# Designing an antibody Fv against a bacterial peptidyl-prolyl cis-trans isomerase

Target isomerase: MVAELFAADAPNTVNNFVFLANDGFYDDVIFHRVISGFMIQGGDPTGTGRGGPGYRFNDEPVTRPYDRGTLAMANAGPNTNGSQFFIMHADYPLPPNYTIFGKLTSGEDVVDAIAGAQTGANDRPVDPVAISGVTIAES

Starting Fv and first reference, numbered sequentially along each chain: VH: QVQLQESGPGLVAPSQSLSITCTVSGFSRTLKLMNWVRQPPGKGLEWLGMIWALGSTDYNSALKSRLSISKDNSKSQVFLKMNSLHTDDTARYYCARELSLKMGYWGQGTTLTVSS VL: DIVLTQSPASLSASVGETVTITCRASGNIDDFLAWYQQKQGKSPQLLVYSASRLEDGVPSRFSGSGSGTQYSLKINSLQPEDFGSYYCQHMYDYPYTFGGGTKLEIK

Backbone model:
């Protein structure tokens, strides 16, 4: 998967994602919650859905729709961003409560494959897919 | 391949402080979700605490006033400190790496004896 | 804190028998339960995670089951290398806790 990050739209959120990615925080972290027709969610190193990086930070304004391939931050209410994020599997009408920080430029078929996985309780995949690593490039 | 190795003082007098080091190899990035577990001789396993990637910690509720976990990412080391030692703190101390619902990597453990 | 009550505390069985060890949680842990084997003088080794998921390299004669507050480890066709101590552990939320352990001895 390849994504463009929206540093102008969400500078603090992009900076957080880049910091964690370069730190190896996301290495081997699973997509622990998967809903076909909606999104795939990961970025919690515990895999429980309750973990994060040990801090929270503020939301940034949402100025884009939640279209297929959009990267947005998961949260537990206002200003509770940590490390968890989701990638939209399909266009979906979410309220503007989840900071958008990027969009896929390629690899939507990988999202389709992950979103199609067999799931159990709480939309948890029976055989979760892990992020092998995240490489940050500046251009 | 990830390997963990604990090192510590072996023998310590009561009321003094313990410092044990876990050295991690085969893991090139920041240390995250590093856990400490102890086992008194002939007894079960007791979870002591853990450290998050950015340095915050969670501790065993009964021991948290005496515990401190820290790390040095540049040396790939995690540290367990425990103050006000009692003879009941005699145990084998393990570090273990947690990730994605598993604690699959354990060190060999190091024995601490608290005796006058 | 979630307390795990493991039973039996000790168990004797013959090679080829099937044994079951139970772990009861004081609250719902949503299948965030692990099982470990520990041989004398060795580190714990992960057998099962997420209540029923077998760790890579663990023989298929081991199986985990359960949900909510009640969990079990089953060892089919017991082998000589299976004797040792067994522990359950929850990974639902910090602080984590272990069960009291089960010592499995061969007759």
């Amino acid at each position: 998967m390849v994504a463009e990050l929206f540093a102008a739209d969400a500078p603090n959120t992009v900076n957080n994602f880049v910091f964690l990615a370069n730190d190896g925080f996301y290495d081997d972290v699973i997509f622990h919650r998967v809903i076909s027709g909606f999104m795939i969610q990961g970025g919690d190193p515990t895999g429980t859905g309750r973990g994060g990086p040990g801090y929270r930070f503020n939301d940034e304004p949402v100025t884009r729709p939640y279209d297929r391939g959009t990267l947005a931050m998961a949260n537990a209410g206002p200003n509770t961003n940590g490390s968890q994020f989701f990638i939209m599997h399909a266009d979906y009408p979410l309220p503007p409560n989840y900071t958008i920080f990027g969009k896929l430029t390629s690899g939507e078929d990988v999202v389709d494959a992950i979103a199609g996985a067999q799931t159990g309780a709480n939309d948890r995949p029976v055989d979760p897919v892990a992020i092998s690593g995240v490489t940050i490039a500046e251009s | 391949q990830v390997q963990l190795q604990e090192s510590g003082p072996g023998l310590v007098a009561p009321s003094q402080s313990l410092s044990i080091t876990c050295t991690v190899s085969g893991f090139s990035r920041t240390l995250k979700l590093m856990n400490w577990v102890r086992q008194p001789p002939g007894k079960g396993l007791e979870w002591l605490g853990m450290i998050w990637a950015l340095g915050s910690t969670d501790y065993n509720s009964a021991l948290k006033s005496r515990l401190s976990i820290s790390k040095d990412n540049s040396k790939s080391q995690v540290f367990l400190k425990m103050n006000s030692l009692h003879t009941d703190d005699t145990a084998r101390y393990y570090c273990a790496r947690e990730l994605s619902l598993k604690m699959g990597y354990w060190g060999q453990g190091t024995t601490l004896t608290v005796s006058s | 804190d979630i307390v795990l009550t493991q039973s039996p505390a000790s168990l004797s069985a013959s090679v080829g028998e099937t044994v079951t060890i139970t772990c009861r949680a004081s609250g719902n842990i949503d299948d965030f339960l692990a099982w470990y084997q520990q041989k004398q003088g060795k580190s714990p080794q992960l057998l099962v995670y997420s209540a029923s998921r077998l760790e890579d390299g663990v023989p298929s004669r081991f199986s985990g089951s359960g949900s909510g507050t009640q969990y079990s480890l089953k060892i089919n066709s017991l082998q000589p290398e299976d004797f040792g101590s067994y522990y359950c552990q929850h990974m639902y939320d910090y602080p984590y806790t272990f069960g009291g352990g089960t010592k499995l001895e061969i007759k």

All structures and binding outcomes here are computed, with no experimental measurements behind them.

## Design 1

Problem: Is VH T30->A + VH W52->S + VH L54->N an improvement over the reference?

Solution: No, it is a predicted step backward. In the reference, VH T30 rests against target D23, VH W52 against target T46, and VH L54 against target F19 and Y55. The variant cannot be placed confidently, perhaps because it gives up so much nonpolar surface.

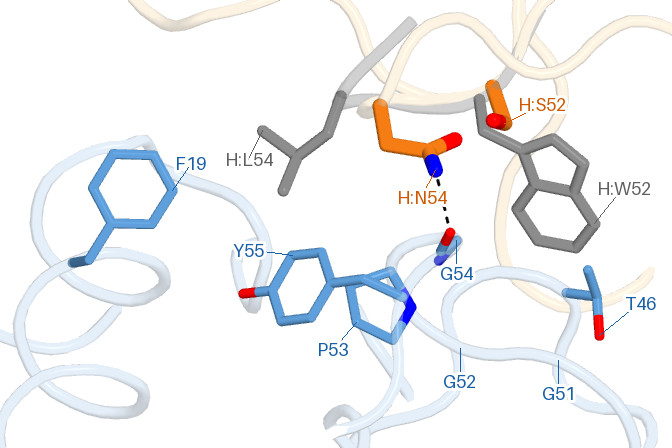
VH L54->N + VH W52->S near target F19, T46 and Y55, with old side chains gray, new ones orange and target residues blue. In every panel, a dashed line is a polar contact in that particular model; the text follows the consensus of the predictions, so the two can differ.

## Design 2

Problem: Does VH K32->H + VH S100->H sacrifice binding strength?

Solution: Yes, predicted strength falls sharply. VH K32 normally hydrogen-bonds to the target backbone at G24 and F25, and VH S100 at D28 and P45. No reliable pose emerges; rigid histidine rings may fit poorly so near the backbone.

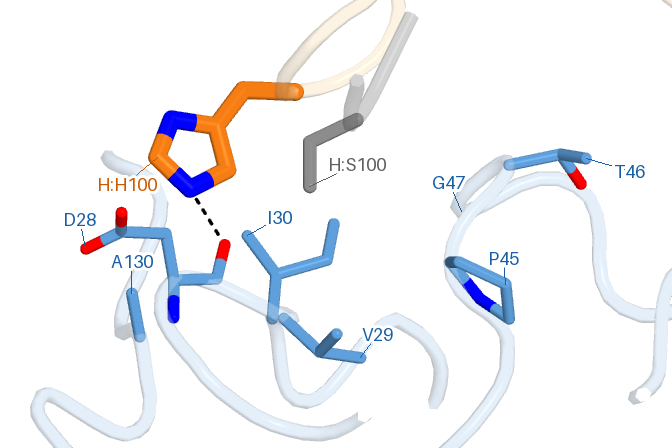
VH S100->H near target D28, I30 and P45.

## Design 3

Problem: Before VH L99->I goes on the order sheet, does it hurt binding?

Solution: No, it is predicted to help, and it becomes the reference. This CDR-H3 residue keeps touching target D28 and adds P45, while VH S100 gains a hydrogen bond to the target's I30 backbone. Branching nearer the main chain may fill this space better.

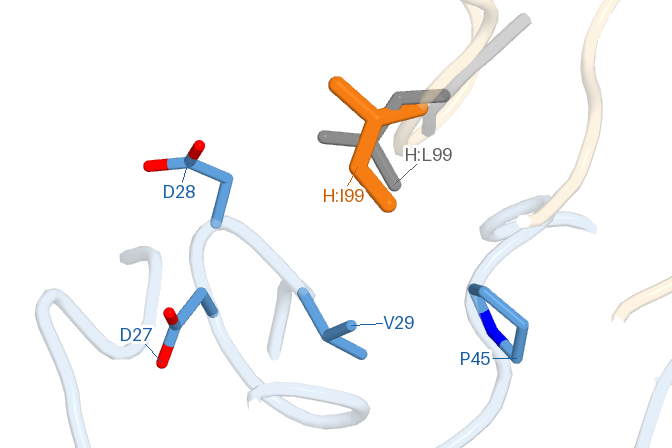
VH L99->I near target D28 and P45.

## Design 4

Problem: With VH S100->P, would the antibody hold the target more firmly?

Solution: No, the modelled hold is about as firm, so the reference stays. Proline still lies against target I30 but loses serine's hydrogen bonds. VH K32 and R97 also lose contacts, while VH W52 reaches target G52. Proline's rigidity may offset the losses.

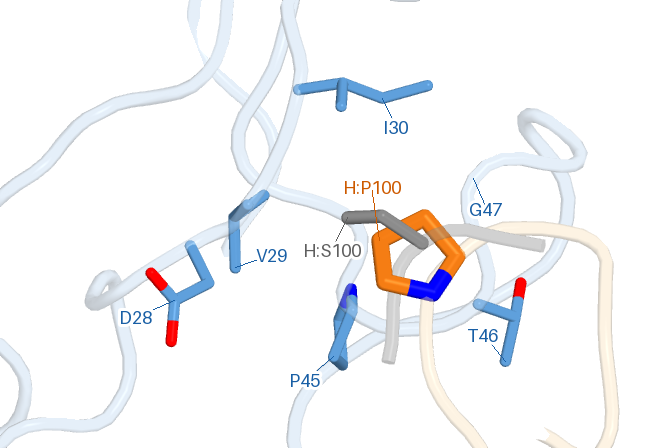
VH S100->P near target D28, I30 and P45.

## Design 5

Problem: Would VH R97->D + VH L101->Q + VL F32->N make a stronger or weaker binder?

Solution: Much weaker, by prediction, with no dependable pose. Aspartate replaces a salt bridge to target D28 with likely repulsion. The other mutations put polar amides where hydrophobic side chains meet target T48. Any of the three could contribute.

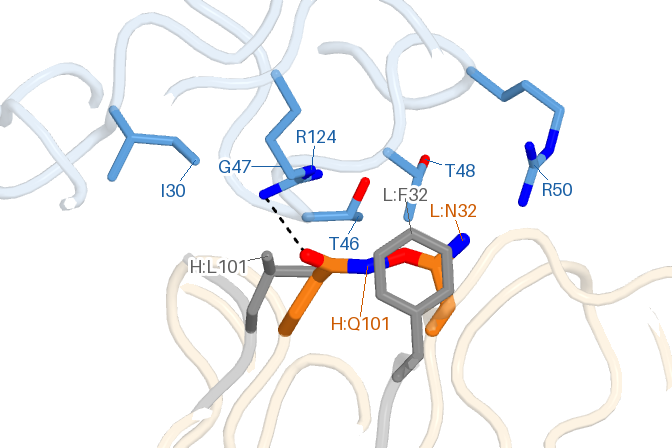
VH L101->Q + VL F32->N near target G47, T48 and R124.

## Design 6

Problem: Does VH T30->N + VL Y94->P improve on the reference?

Solution: Yes, predicted binding improves, and both mutations carry forward. In CDR-H1, VH N30 retains threonine's contacts with target D23 and adds a hydrogen bond between their backbones. VL P94 gives up a marginal contact with target T46. Neither mutation can be credited alone.

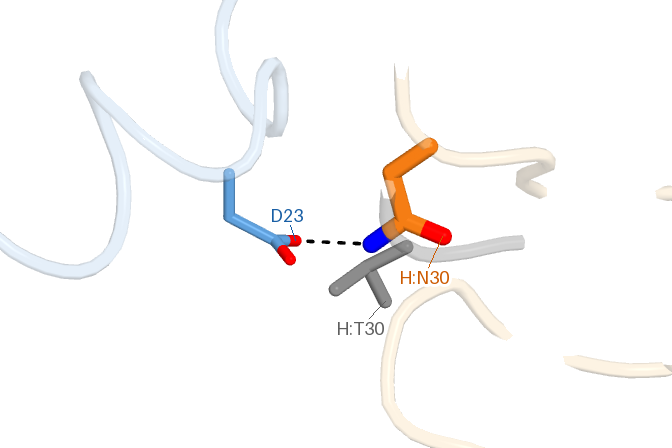
VH T30->N near target D23.

## Design 7

Problem: Does VL Y92->W sacrifice binding strength?

Solution: Yes, the computed loss is large. This CDR-L3 tyrosine lies against target R50 and hydrogen-bonds to it. Tryptophan keeps the packing but bonds through its backbone instead. The missing hydroxyl or larger ring may matter, though the contacts hardly explain such a drop.

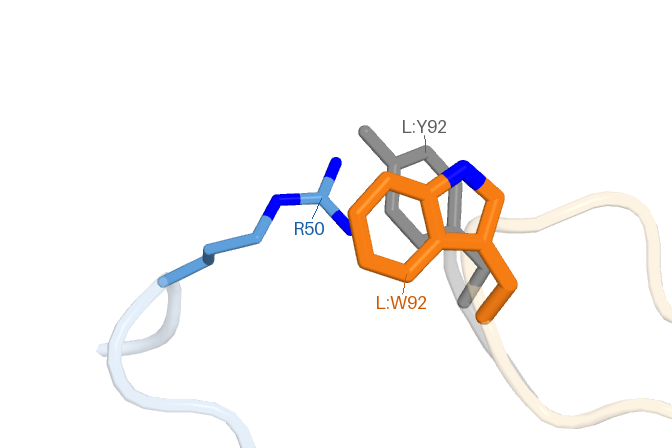
VL Y92->W near target R50.

## Design 8

Problem: Before VH L101->P is ordered, does it hurt binding?

Solution: Yes, predicted binding suffers badly. The leucine nestles among target I30, G47, T48 and R124, with a backbone hydrogen bond to T46. Proline yields no convincing pose, plausibly because it shortens the side chain, constrains the loop and lacks an amide hydrogen.

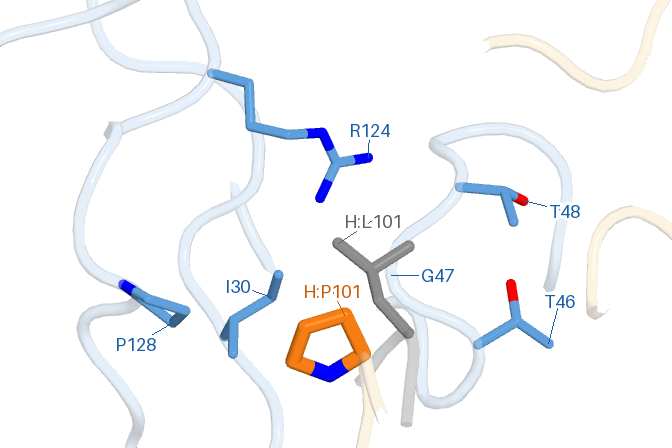
VH L101->P near target I30, T46, T48 and R124.

## Design 9

Problem: Would you call VH N30->M + VL F32->A a stronger or weaker binder?

Solution: Far weaker in the prediction, and its placement is uncertain. Methionine cannot reproduce asparagine's side-chain hydrogen bond to target D23, and alanine removes the ring covering target T48 and R124. Either loss could be responsible.

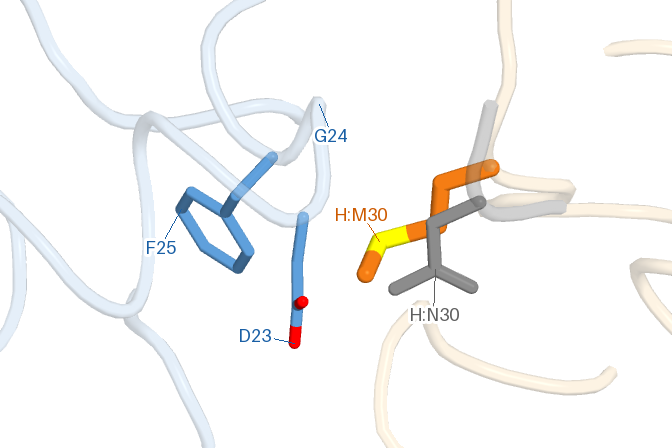
VH N30->M near target D23, G24 and F25.

## Design 10

Problem: Is VH N30->Y + VL R53->M an improvement?

Solution: No, it is a large predicted step backward. VH Y30 touches target D23 and G24 without asparagine's hydrogen bonds. In CDR-L2, VL M53 loses arginine's hydrogen bond to the target's V126 backbone and only grazes that residue. Packing seems a poor substitute for these polar contacts.

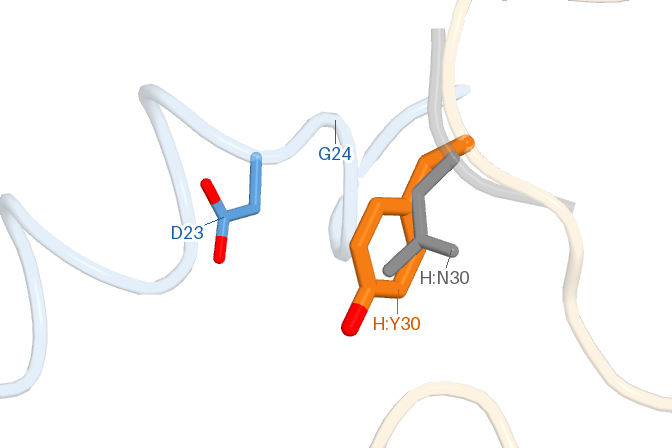
VH N30->Y near target D23 and G24.

## Design 11

Problem: Does VH L54->V + VH I99->V sacrifice binding strength?

Solution: Yes, predicted strength drops. VH V54 stays against target P53 and Y55 but trades F19 for G54, while VH V99 loses target P45. Valine is still hydrophobic but may be too short at either site.

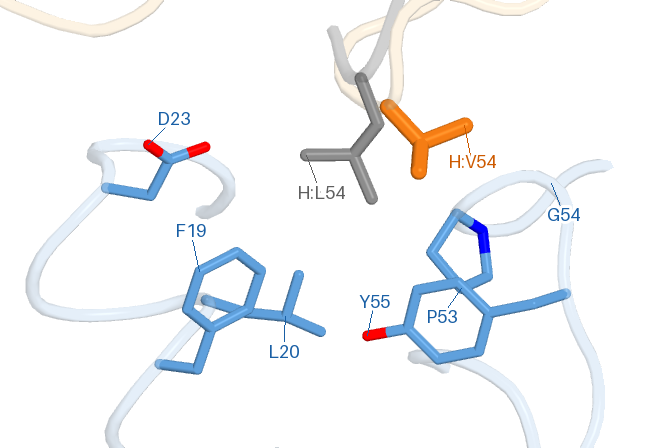
VH L54->V near target F19, P53, G54 and Y55.

## Design 12

Problem: Before VH S56->H joins the order sheet, does it hurt binding?

Solution: No, it is expected to help, and it enters the reference. Serine makes no consistent contact from this CDR-H2 position, whereas histidine reaches target G54. The ring may suit the exposed backbone of glycine. VH W52 also gains target G51, although VH R29 and N30 lose some contact with target D23.

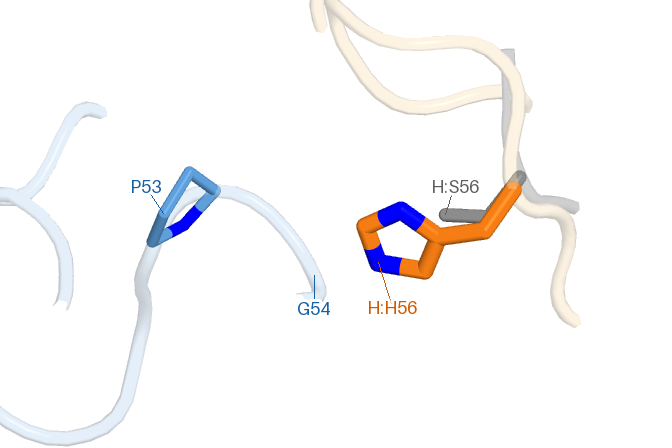
VH S56->H near target P53 and G54.

## Design 13

Problem: With VH N30->K + VH K32->R + VL R53->F, would the antibody hold on more firmly?

Solution: No, the predicted hold is far looser, with no trustworthy pose. The original VH residues hydrogen-bond to target D23, G24 and D27, and larger replacements may not fit. VL F53 cannot supply arginine's hydrogen bond to target V126 or its salt bridge with D127.

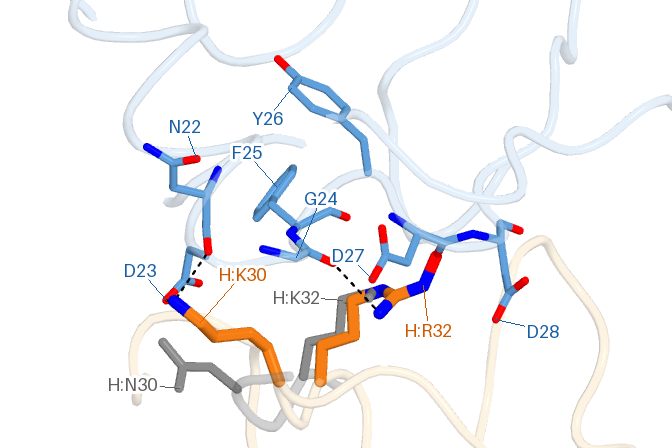
VH K32->R + VH N30->K near target D23, G24, F25 and D27.

## Design 14

Problem: Would VH E98->L + VL F32->L + VL M91->I bind more strongly or more weakly?

Solution: More strongly, by prediction, and all three join the reference. VH L98 settles against target T46 and VL I91 against target T48, where their predecessors hardly touch. VL L32 keeps target T48 but loses R124. Branched hydrocarbons may suit the threonines' methyl groups, though no mutation is tested alone.

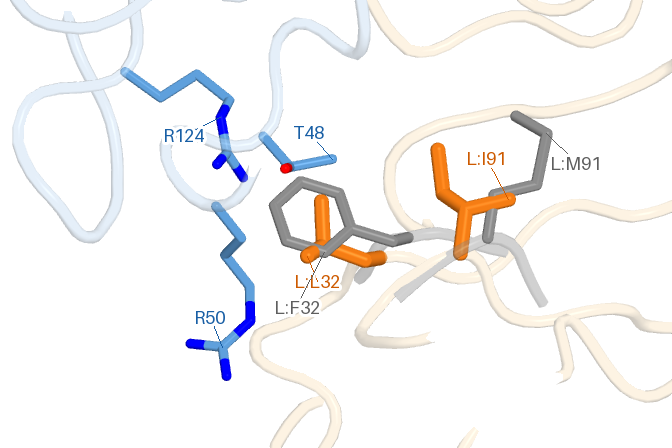
VL F32->L + VL M91->I near target T48, R50 and R124.

## Design 15

Problem: Is VH L33->M + VH L54->R + VL R53->Q an improvement?

Solution: No, predicted binding is far worse. VH M33 preserves contact with target P45 and T46. VH R54 gains a salt bridge to target D23 but leaves Y55, and VL Q53 loses the hydrogen bond to target V126. Placing a charge beside target F19 may cost more than the bridge returns.

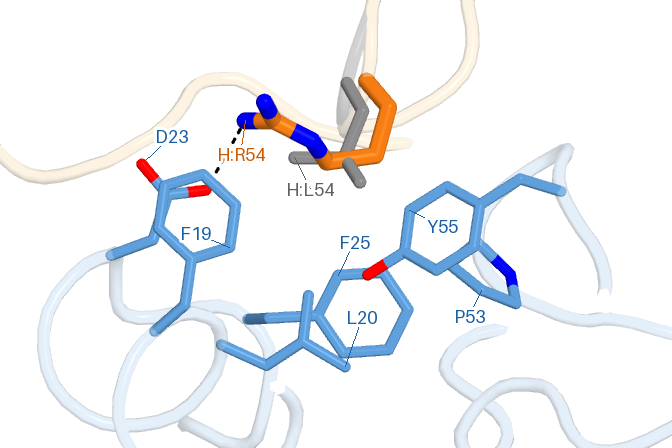
VH L54->R near target F19, D23, P53 and Y55.

## Design 16

Problem: Does VL Y96->T sacrifice binding strength?

Solution: Yes, computed strength declines. This CDR-L3 tyrosine only brushes target T46, and threonine makes no lasting contact. That small difference explains little; the ring may instead support neighboring loops.

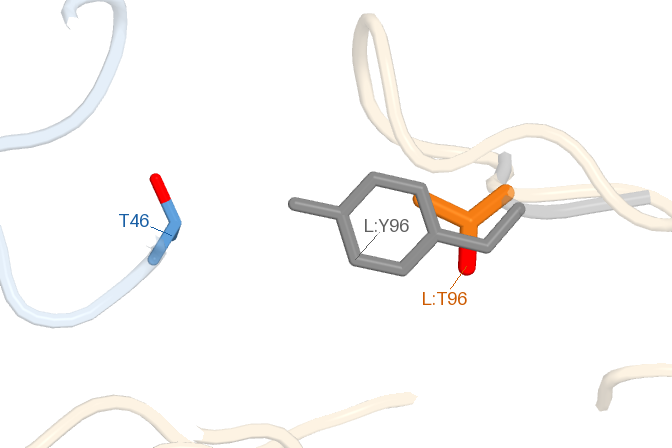
VL Y96->T near target T46.

## Design 17

Problem: Before VH L98->S + VL Y96->T is ordered, does it hurt binding?

Solution: Yes, predicted binding suffers. Both positions lose touch with target T46, although VL R53 gains a salt bridge with target D127. Because VL Y96->T is unfavorable alone, serine's contribution is unclear.

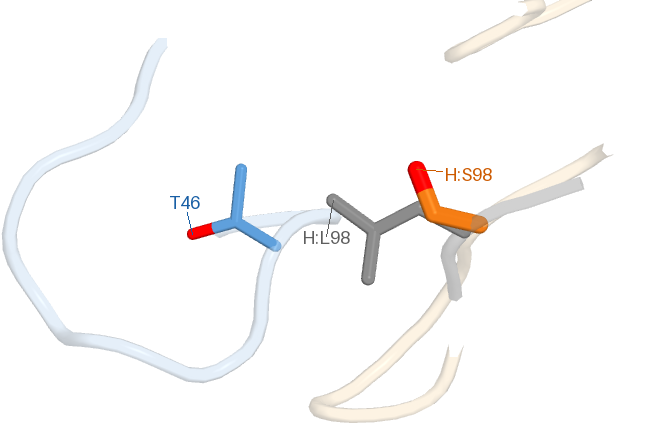
VH L98->S near target T46.

## What the predictions favor

Design 14 is the best overall, with far better predicted binding than the start. It carries VH T30->N + VH S56->H + VH E98->L + VH L99->I + VL F32->L + VL M91->I + VL Y94->P, and its interface is modelled confidently.

Final sequence: VH: QVQLQESGPGLVAPSQSLSITCTVSGFSRNLKLMNWVRQPPGKGLEWLGMIWALGHTDYNSALKSRLSISKDNSKSQVFLKMNSLHTDDTARYYCARLISLKMGYWGQGTTLTVSS VL: DIVLTQSPASLSASVGETVTITCRASGNIDDLLAWYQQKQGKSPQLLVYSASRLEDGVPSRFSGSGSGTQYSLKINSLQPEDFGSYYCQHIYDPPYTFGGGTKLEIK

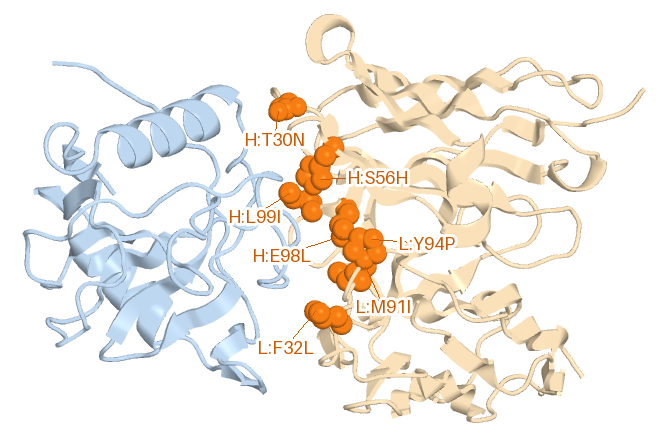
The final complex, with the target pale blue, the binder pale orange and side chains that differ from the start as orange spheres.

The predictions favor branched hydrophobic side chains along the target's P45 to T48 loop, supplied by VH L98, I99 and L101 and VL L32 and I91. Nearby, they favor rings at VH 52 and 56 against target G51 and G54, and leucine at VH 54 against target F19, P53 and Y55.

Around this packing, they favor hydrogen-bond donors and complementary charges: VH N30 for target D23, VH K32 for the target backbone, VH R97 for target D28, VL R53 for target V126, and VL Y92 for target R50. VH S100 also hydrogen-bonds, yet proline is tolerated there.

The clearest mutations to avoid are VH L101->P, VL Y92->W and VL Y96->T, each predicted to weaken binding alone. Shrinking or charging VH L54, reversing the charge of VH R97, and replacing VH N30, VH K32 or VL R53 also look unfavorable, though that evidence comes only from combined mutations.